Mutating a minibinder against a bacterial dehydratase

The starting design is an 89-residue minibinder that lays a strand and two helices against 3-hydroxyacyl-[acyl-carrier-protein] dehydratase from Paenibacillaceae. All structures and binding outcomes here are computational estimates, and none has been measured.

Target sequence: MRFLMVDRIEEIVPAKEIKASKLITGDDPFACDPVSGEPGLWEGIAVEALCQAGAWLIMHSTEFRQRAVLLGAEQIVIHGRAVPGDVLQLHGELHSLDGQSAVFSGKGYVNGACMLELHYMMCALIPVEELEATEDVKRTFRLLRREISG

Starting binder sequence: MSFELEKTNDNGDSIKVRVEKKDDDGKKIYRLDVDIKIKSDDKKRGKDLIELMREAAEKALEEAMKDPSSDSDNEALAAALRALTSPFV

Predicted starting complex, target first:
Amino acid sequence: MRFLMVDRIEEIVPAKEIKASKLITGDDPFACDPVSGEPGLWEGIAVEALCQAGAWLIMHSTEFRQRAVLLGAEQIVIHGRAVPGDVLQLHGELHSLDGQSAVFSGKGYVNGACMLELHYMMCALIPVEELEATEDVKRTFRLLRREISG
Amino acid sequence: MSFELEKTNDNGDSIKVRVEKKDDDGKKIYRLDVDIKIKSDDKKRGKDLIELMREAAEKALEEAMKDPSSDSDNEALAAALRALTSPFV
Repeated sequence: MRFLMVDRIEEIVPAKEIKASKLITGDDPFACDPVSGEPGLWEGIAVEALCQAGAWLIMHSTEFRQRAVLLGAEQIVIHGRAVPGDVLQLHGELHSLDGQSAVFSGKGYVNGACMLELHYMMCALIPVEELEATEDVKRTFRLLRREISG
Repeated sequence: MSFELEKTNDNGDSIKVRVEKKDDDGKKIYRLDVDIKIKSDDKKRGKDLIELMREAAEKALEEAMKDPSSDSDNEALAAALRALTSPFV
């Protein structure tokens, strides 16, 4: 499982909404500016985490038969940066989900302040089995849903 | 337009990632477009897609690392990771 950016799925309602989270750690290679060394999660990585939350909602909503392939996002707004020690709260909802496509929007929060918005992430749907074993995806989902250490 | 990357494999499959940046009164606003073309509708289509995305991400990472200035490097790397993790999304 490469570049998994979501650490926990805290709430999920099929075909409707998801709440997930990402802990920003000091040993995350994307948690600081590569030139200045200033702490701060790379903005694109924060966006990716929110997109992955939408992808989990889509896969769960299709009973892991289909997955999202990102086709675009109409608007992404960045208001701030998460730093090591922060928990990025990822909240989002489906605007639509049919047999071939989905549209998702969401926001990212740190300490209750909105730092990230994703509007109209548009996705094509393809069978999960074309990209990876469905059992592997389900296993990962179960780990993200469990309240366990590590 | 701030970042564009395209990768094509030997089968003629392609991925193109475009990130358009707008500054609006201190806010960073982006538009993301991903264009994917896979010629085969056979059993290896997903494998070819994953490999194409991995190659695009590696190229974008190489580009980001050549000039590690602040915001443009982060944007380019984010776009590369987006392409690499599209099978997750």

The binder's third strand pairs with a target strand, forming backbone hydrogen bonds from Tyr30, Leu32 and Val34 to the target's Ile76, Ala73 and Leu71. Its first helix rests on the target's Glu130 and Leu131, while binder Lys28 and Arg82 form salt bridges with target Glu43 and Glu48. All mutations are in the binder, and each mutant is compared with the working design, the best one so far.

The first mutant is Met65Lys/Glu75Gln/Val89Gln. Neither helical residue, Met65 or Glu75, has a steady contact, and terminal Val89 grazes the target from Arg67 to Leu70. Predicted affinity decreases. The binder shifts, Gln75 meets the target's Trp42, and Lys65 finds no partner. These contacts do not explain the loss.

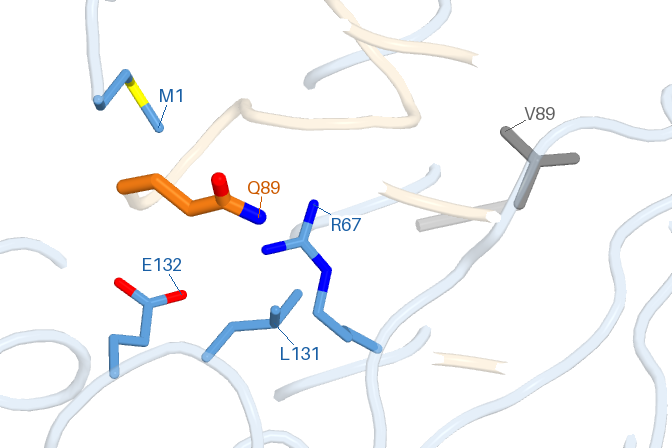
Val89Gln near target Met1, Arg67, Leu131 and Glu132, with the old binder overlaid on the new pose, the old side chain gray, the new one orange and target residues blue. In every panel, a dashed line is a polar contact in that particular model; the description keeps to bonds found in a majority of the models.

In Gly46Val/Leu84Lys/Phe88Lys, Gly46 starts with a backbone hydrogen bond to the target's Glu130, Leu84 has no steady partner, and Phe88 brushes target residues including Arg2 and Arg67. Predicted affinity decreases sharply. No reliable binding arrangement emerges, so the cause is uncertain, though lysines near those arginines could be unfavorable.

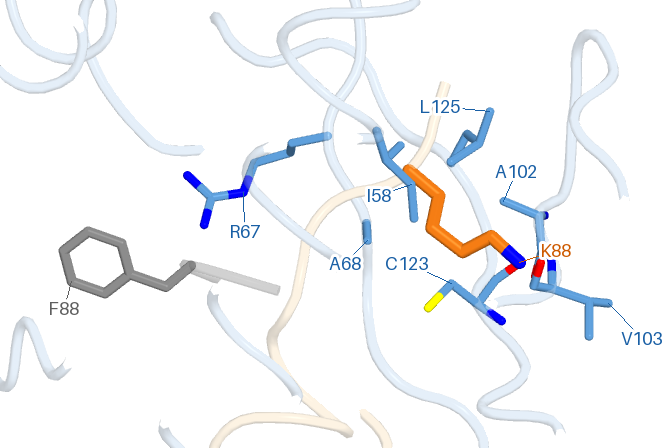
Phe88Lys overlaid on the earlier pose, near target Ile58, Arg67, Ala68 and Cys123.

Pro68Val/Phe88Leu replaces a loop proline that rests on the target's Val35, along with the loosely placed Phe88. The result is a decrease in predicted affinity. In a shifted pose, Val68 lies on target Pro34 and Leu88 on target Arg67 and Leu131. Losing proline's rigidity may outweigh the new contacts.

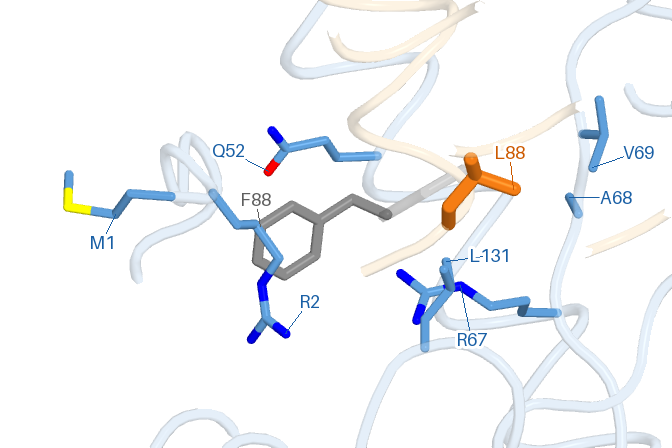
Phe88Leu among target Arg2, Gln52, Arg67 and Leu131.

Met65Lys/Ala83Gly changes one residue in each helix, neither in steady contact with the target. Predicted affinity decreases, and the model cannot place the binder with confidence. Both mutants containing Lys65 have lost ground, but neither isolates it.

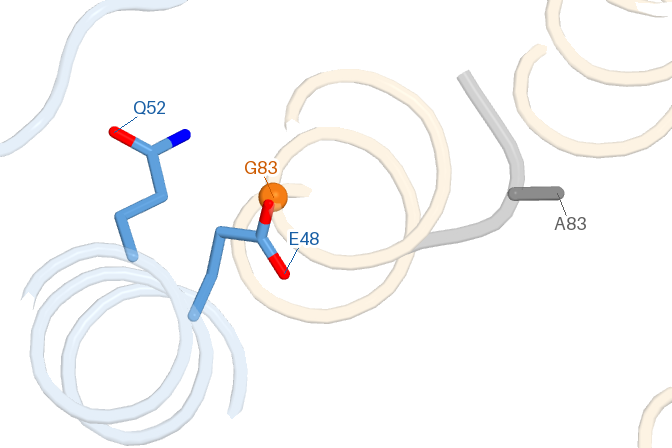
Ala83Gly overlaid on the earlier pose, beside target Glu48 and Gln52.

Gly46Asn/Glu75Gln pairs a change at the glycine bonded to target Glu130 with one at the unpartnered glutamate. Predicted affinity increases, and this becomes the working design. The pose shifts, with Asn46 hydrogen-bonding to Glu130 and packing on target Ile126, while Gln75 lies against target Trp42. An amide at 46 plausibly supplies both packing and a polar partner, and Gln75 removes a negative charge near the target's Glu43. Their separate contributions are unknown.

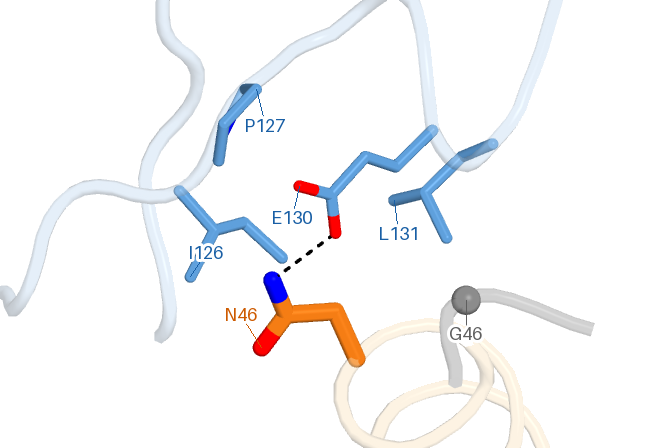
Gly46Asn with target Ile126, Pro127, Glu130 and Leu131.

Next comes Ile36Pro/Leu84Arg. Ile36 lightly touches the target's Val69 and Leu71, and Leu84 now packs on its Leu70. Here predicted affinity decreases. Arg84 still reaches Leu70, but Pro36 has no steady contact and binder Arg82 loses its salt bridge. Proline lacks a backbone NH and may disturb the strand, while arginine may suit this nonpolar spot poorly.

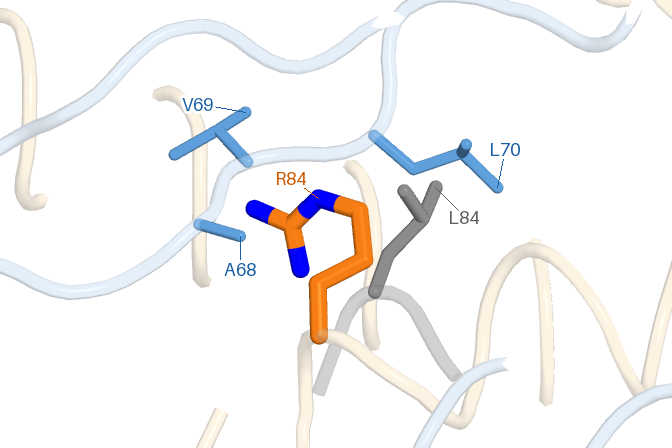
Leu84Arg beside target Ala68, Val69 and Leu70.

Glu58Lys/Gln75Met reverses a charge that has no steady partner and replaces the glutamine on target Trp42. Predicted affinity is essentially unchanged, so the working design stays. Neither new residue holds a contact, but the binder shifts and its Ala64 meets Trp42, perhaps compensating.

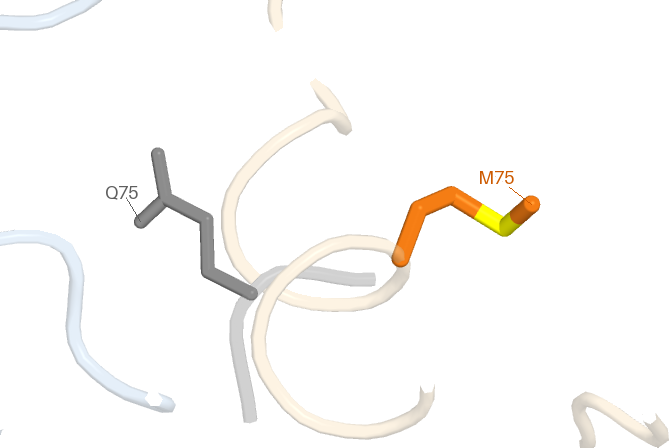
Gln75Met with the old binder overlaid on the new pose and no target residue close enough to draw.

In Ser72Glu/Phe88Ile, the loop serine has no steady contact, whereas Phe88 now rests on the target's Met59 and Arg67. Again predicted affinity hardly moves. Glu72 remains free and Ile88 packs on target Leu4, suggesting that the aromatic ring at 88 is dispensable.

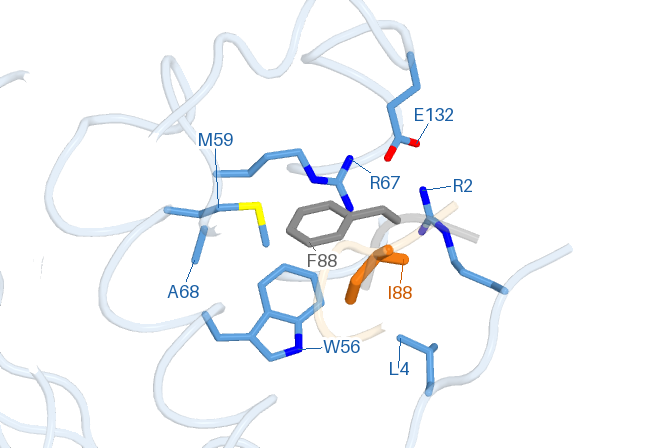
Phe88Ile near target Arg2, Leu4, Met59 and Arg67.

Ser72Thr/Leu84Glu/Pro87Leu alters the same serine, the leucine on target Leu70, and a proline that grazes target Ala55. Predicted affinity stays about level. Thr72 has no partner, Glu84 packs on target Gln52, and Leu87 skims target Arg2 and Arg67. Position 84 can evidently accept a charge, possibly because glutamate finds a polar neighbor.

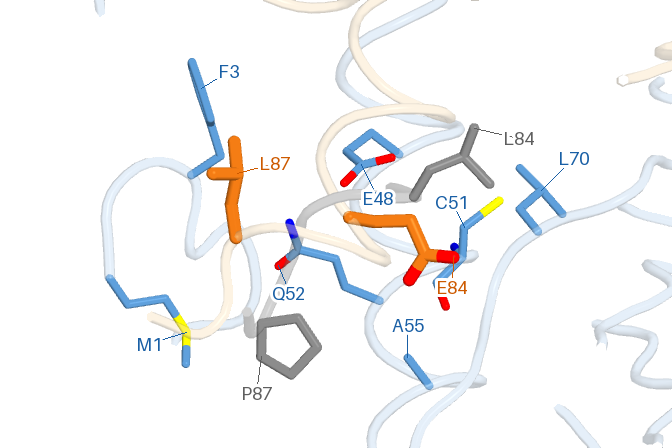
Leu84Glu and Pro87Leu near target Cys51, Gln52, Ala55 and Leu70.

Asn46Met/Phe88Leu replaces the asparagine that engages target Ile126 and Glu130, and the phenylalanine on target Met59 and Arg67. A large decrease in predicted affinity follows. Met46 keeps the Ile126 packing but loses the hydrogen bond, Leu88 moves to target Trp56, and binder Arg31 loses a salt bridge to target Glu74. Position 46 probably needs more than nonpolar packing, although Leu88 has also appeared in an earlier decrease.

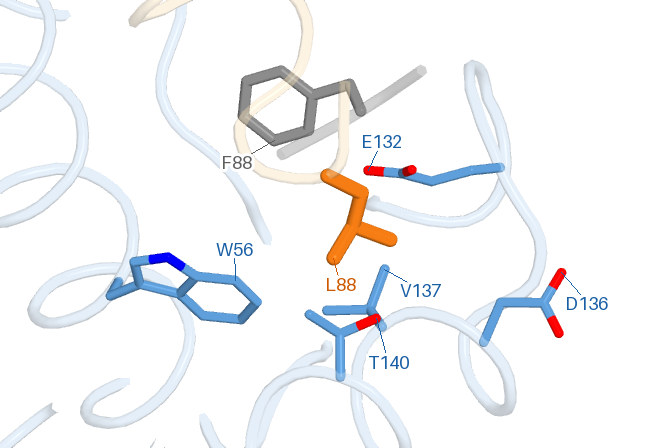
Phe88Leu near target Trp56, Glu132 and Val137, with the old binder overlaid on the new pose.

Leu84Phe/Phe88Ser enlarges the residue on target Leu70 and shrinks the one on target Met59 and Arg67. Predicted affinity increases, and both mutations are carried forward. Phe84 packs against the target's Cys51, Ala55, Ala68, Leu70, Met121 and Cys123, and hydrogen-bonds through backbone to its Arg67. Ser88 makes a backbone hydrogen bond with target Glu132. The ring appears to fill a hydrophobic pocket that leucine only bordered, and the smaller serine may help the tail accommodate it.

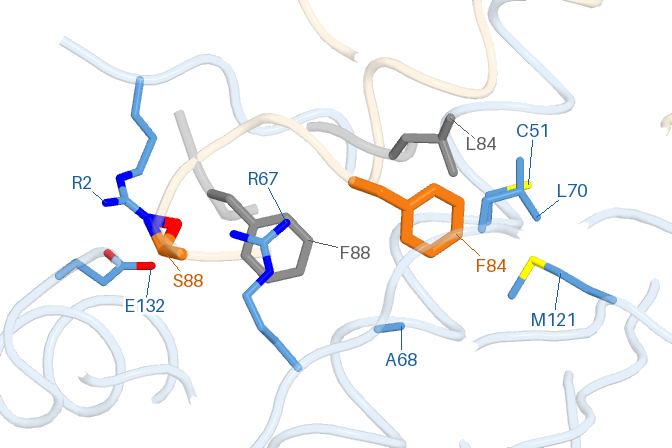
Leu84Phe and Phe88Ser with target Cys51, Arg67, Leu70, Met121 and Glu132.

Tyr30Lys/Ala79Glu/Pro87Asp introduces three charges. Tyr30 pairs with the target's Ile76 and packs on its Ile78, Ala79 grazes target Glu48, and Pro87 rests on target Glu132. Predicted affinity decreases steeply, and no dependable complex is modelled. Placing acids beside target glutamates is a plausible cause, as is losing the tyrosine.

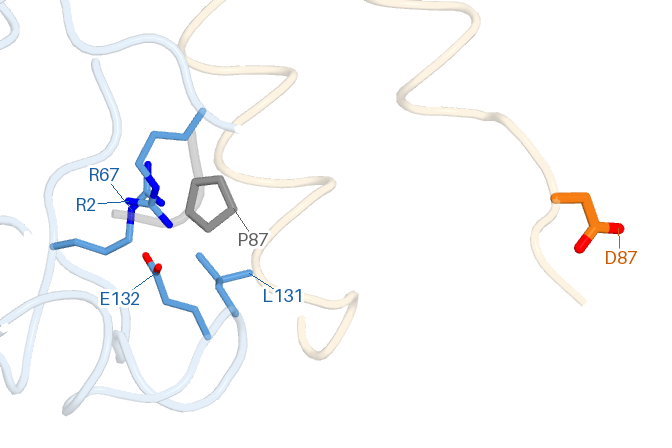
Pro87Asp overlaid on the earlier pose, near target Arg2, Arg67, Leu131 and Glu132.

With Lys47Glu/Ala80Leu, the residues replaced are a lysine on target Leu131 and an alanine lightly touching target Val47, Glu48 and Cys51. Predicted affinity decreases. Glu47 only brushes the target's Glu130 and Leu131, and Leu80 packs on its Gly44 and Val47. The pose shifts, and binder Leu32 and Val34 leave target Leu70. The larger residue may wedge the partners apart, and Glu130 may repel the new acid.

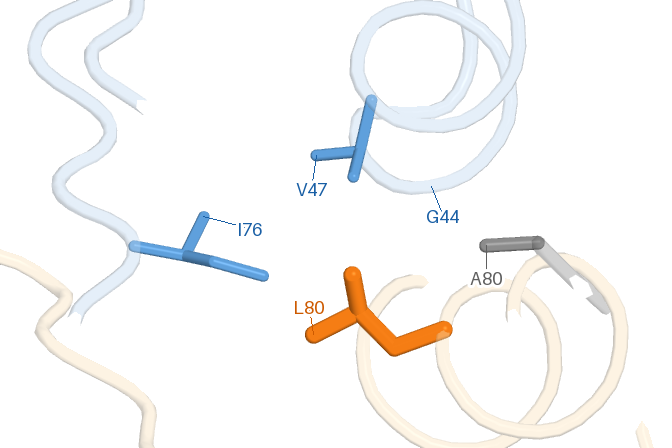
Ala80Leu near target Gly44, Val47 and Ile76, with the old binder overlaid on the new pose.

Pro87Tyr/Ser88Met enlarges two tail residues that both contact the target's Glu132. This mutant shows a large decrease in predicted affinity. Tyr87 packs on target Met1, Ala55 and Met59, while Met88 has only glancing contacts. The Glu132 contacts and the salt bridge from binder Arg82 disappear, suggesting that the tail gains packing at the expense of more useful interactions.

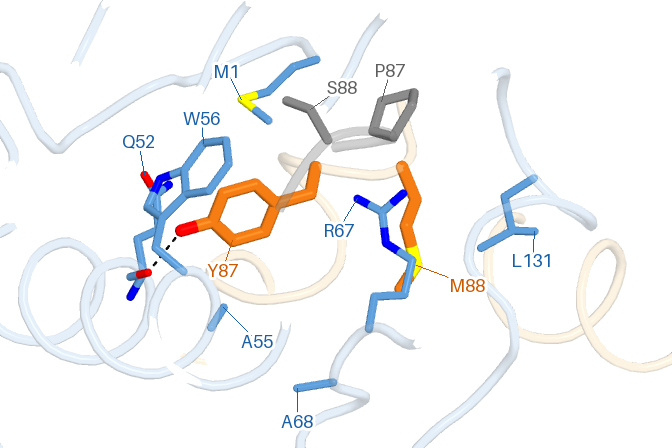
Pro87Tyr and Ser88Met near target Met1, Ala55, Arg67 and Ala68.

In Ile36Leu/Ala79Gly/Val89Gln, Ile36 begins by skimming the target from Val69 to Leu71, Ala79 grazes target Glu48, and Val89 packs on target Gln52. Predicted affinity increases, giving a new working design. Leu36 and Gly79 touch the target only lightly, and Gln89 has no steady partner. Elsewhere, binder Arg31 regains its salt bridge to target Glu74, Leu32 packs on target Ile76, and Gln75 returns to target Trp42. The gain may be indirect, with glycine perhaps letting the helix settle closer.

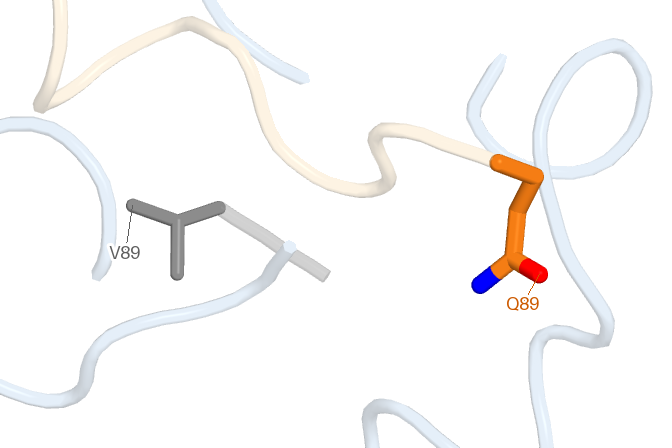
Val89Gln with the old binder overlaid on the new pose and no target residue close enough to draw.

Met1Arg/Ala83Gly/Thr85Leu changes the binder's unpartnered first residue, an alanine packed on target Glu48, Cys51 and Gln52, and a threonine that brushes target Arg67. There is no appreciable change in predicted affinity. Arg1 stays free, Gly83 makes lighter contact, and Leu85 still just reaches Arg67. Glycine at 83 is therefore tolerated in this setting.

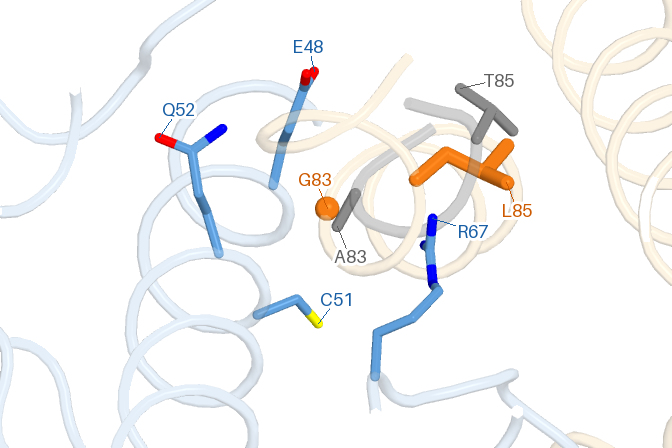
Ala83Gly and Thr85Leu near target Glu48, Cys51, Gln52 and Arg67.

Tyr30Gln/Val34Ile alters the paired strand, where Tyr30 bonds to the backbone of target Ile76 and Val34 both pairs with target Leu71 and packs on it and Leu70. Predicted affinity decreases greatly. Both backbone pairings survive and Ile34 also reaches target Gly72, but binder Lys28 loses its salt bridge to target Glu43 and Ile29 leaves target Val77. The tyrosine may support this end of the strand, since both mutants lacking it fare badly, though neither tests it alone.

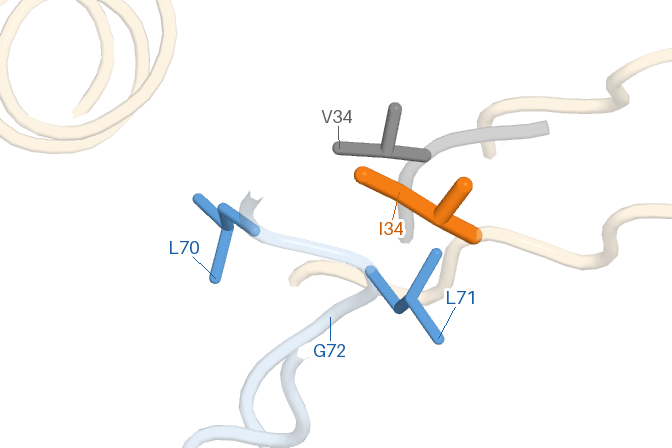
Val34Ile against target Leu70, Leu71 and Gly72.

The best design is thus Ile36Leu/Gly46Asn/Glu75Gln/Ala79Gly/Leu84Phe/Phe88Ser/Val89Gln. Its predicted affinity is far greater than that of the starting design, and its interface is modelled with confidence.

Final binder sequence: MSFELEKTNDNGDSIKVRVEKKDDDGKKIYRLDVDLKIKSDDKKRNKDLIELMREAAEKALEEAMKDPSSDSDNQALAGALRAFTSPSQ

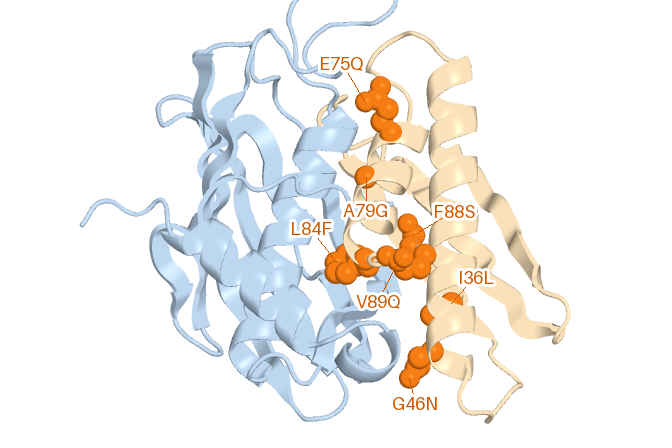
The final complex, with the target pale blue, the binder pale orange and side chains that differ from the start as orange spheres.

For this target, the predictions favor a binder strand paired along the target's Leu71 to Ile78, retaining Tyr30 and nonpolar residues at 32 and 34. Basic side chains at binder positions 28, 31 and 82 complement target Glu43, Glu74 and Glu48. They also favor a large aromatic at 84 for the pocket around target Cys51, Leu70 and Met121, and a small amide at 46 to engage target Ile126 and Glu130. Binder positions 79 and 80 appear best kept small, with Gln75 near target Trp42 and a compact Pro87 and Ser88 in the tail.

Because mutations were always tried in combination, the cautions are tentative. The predictions disfavor new acids at binder positions 47, 79 and 87, basic residues at 65 and 84, valine or methionine at 46, proline at 36, and enlarging 87 and 88 together.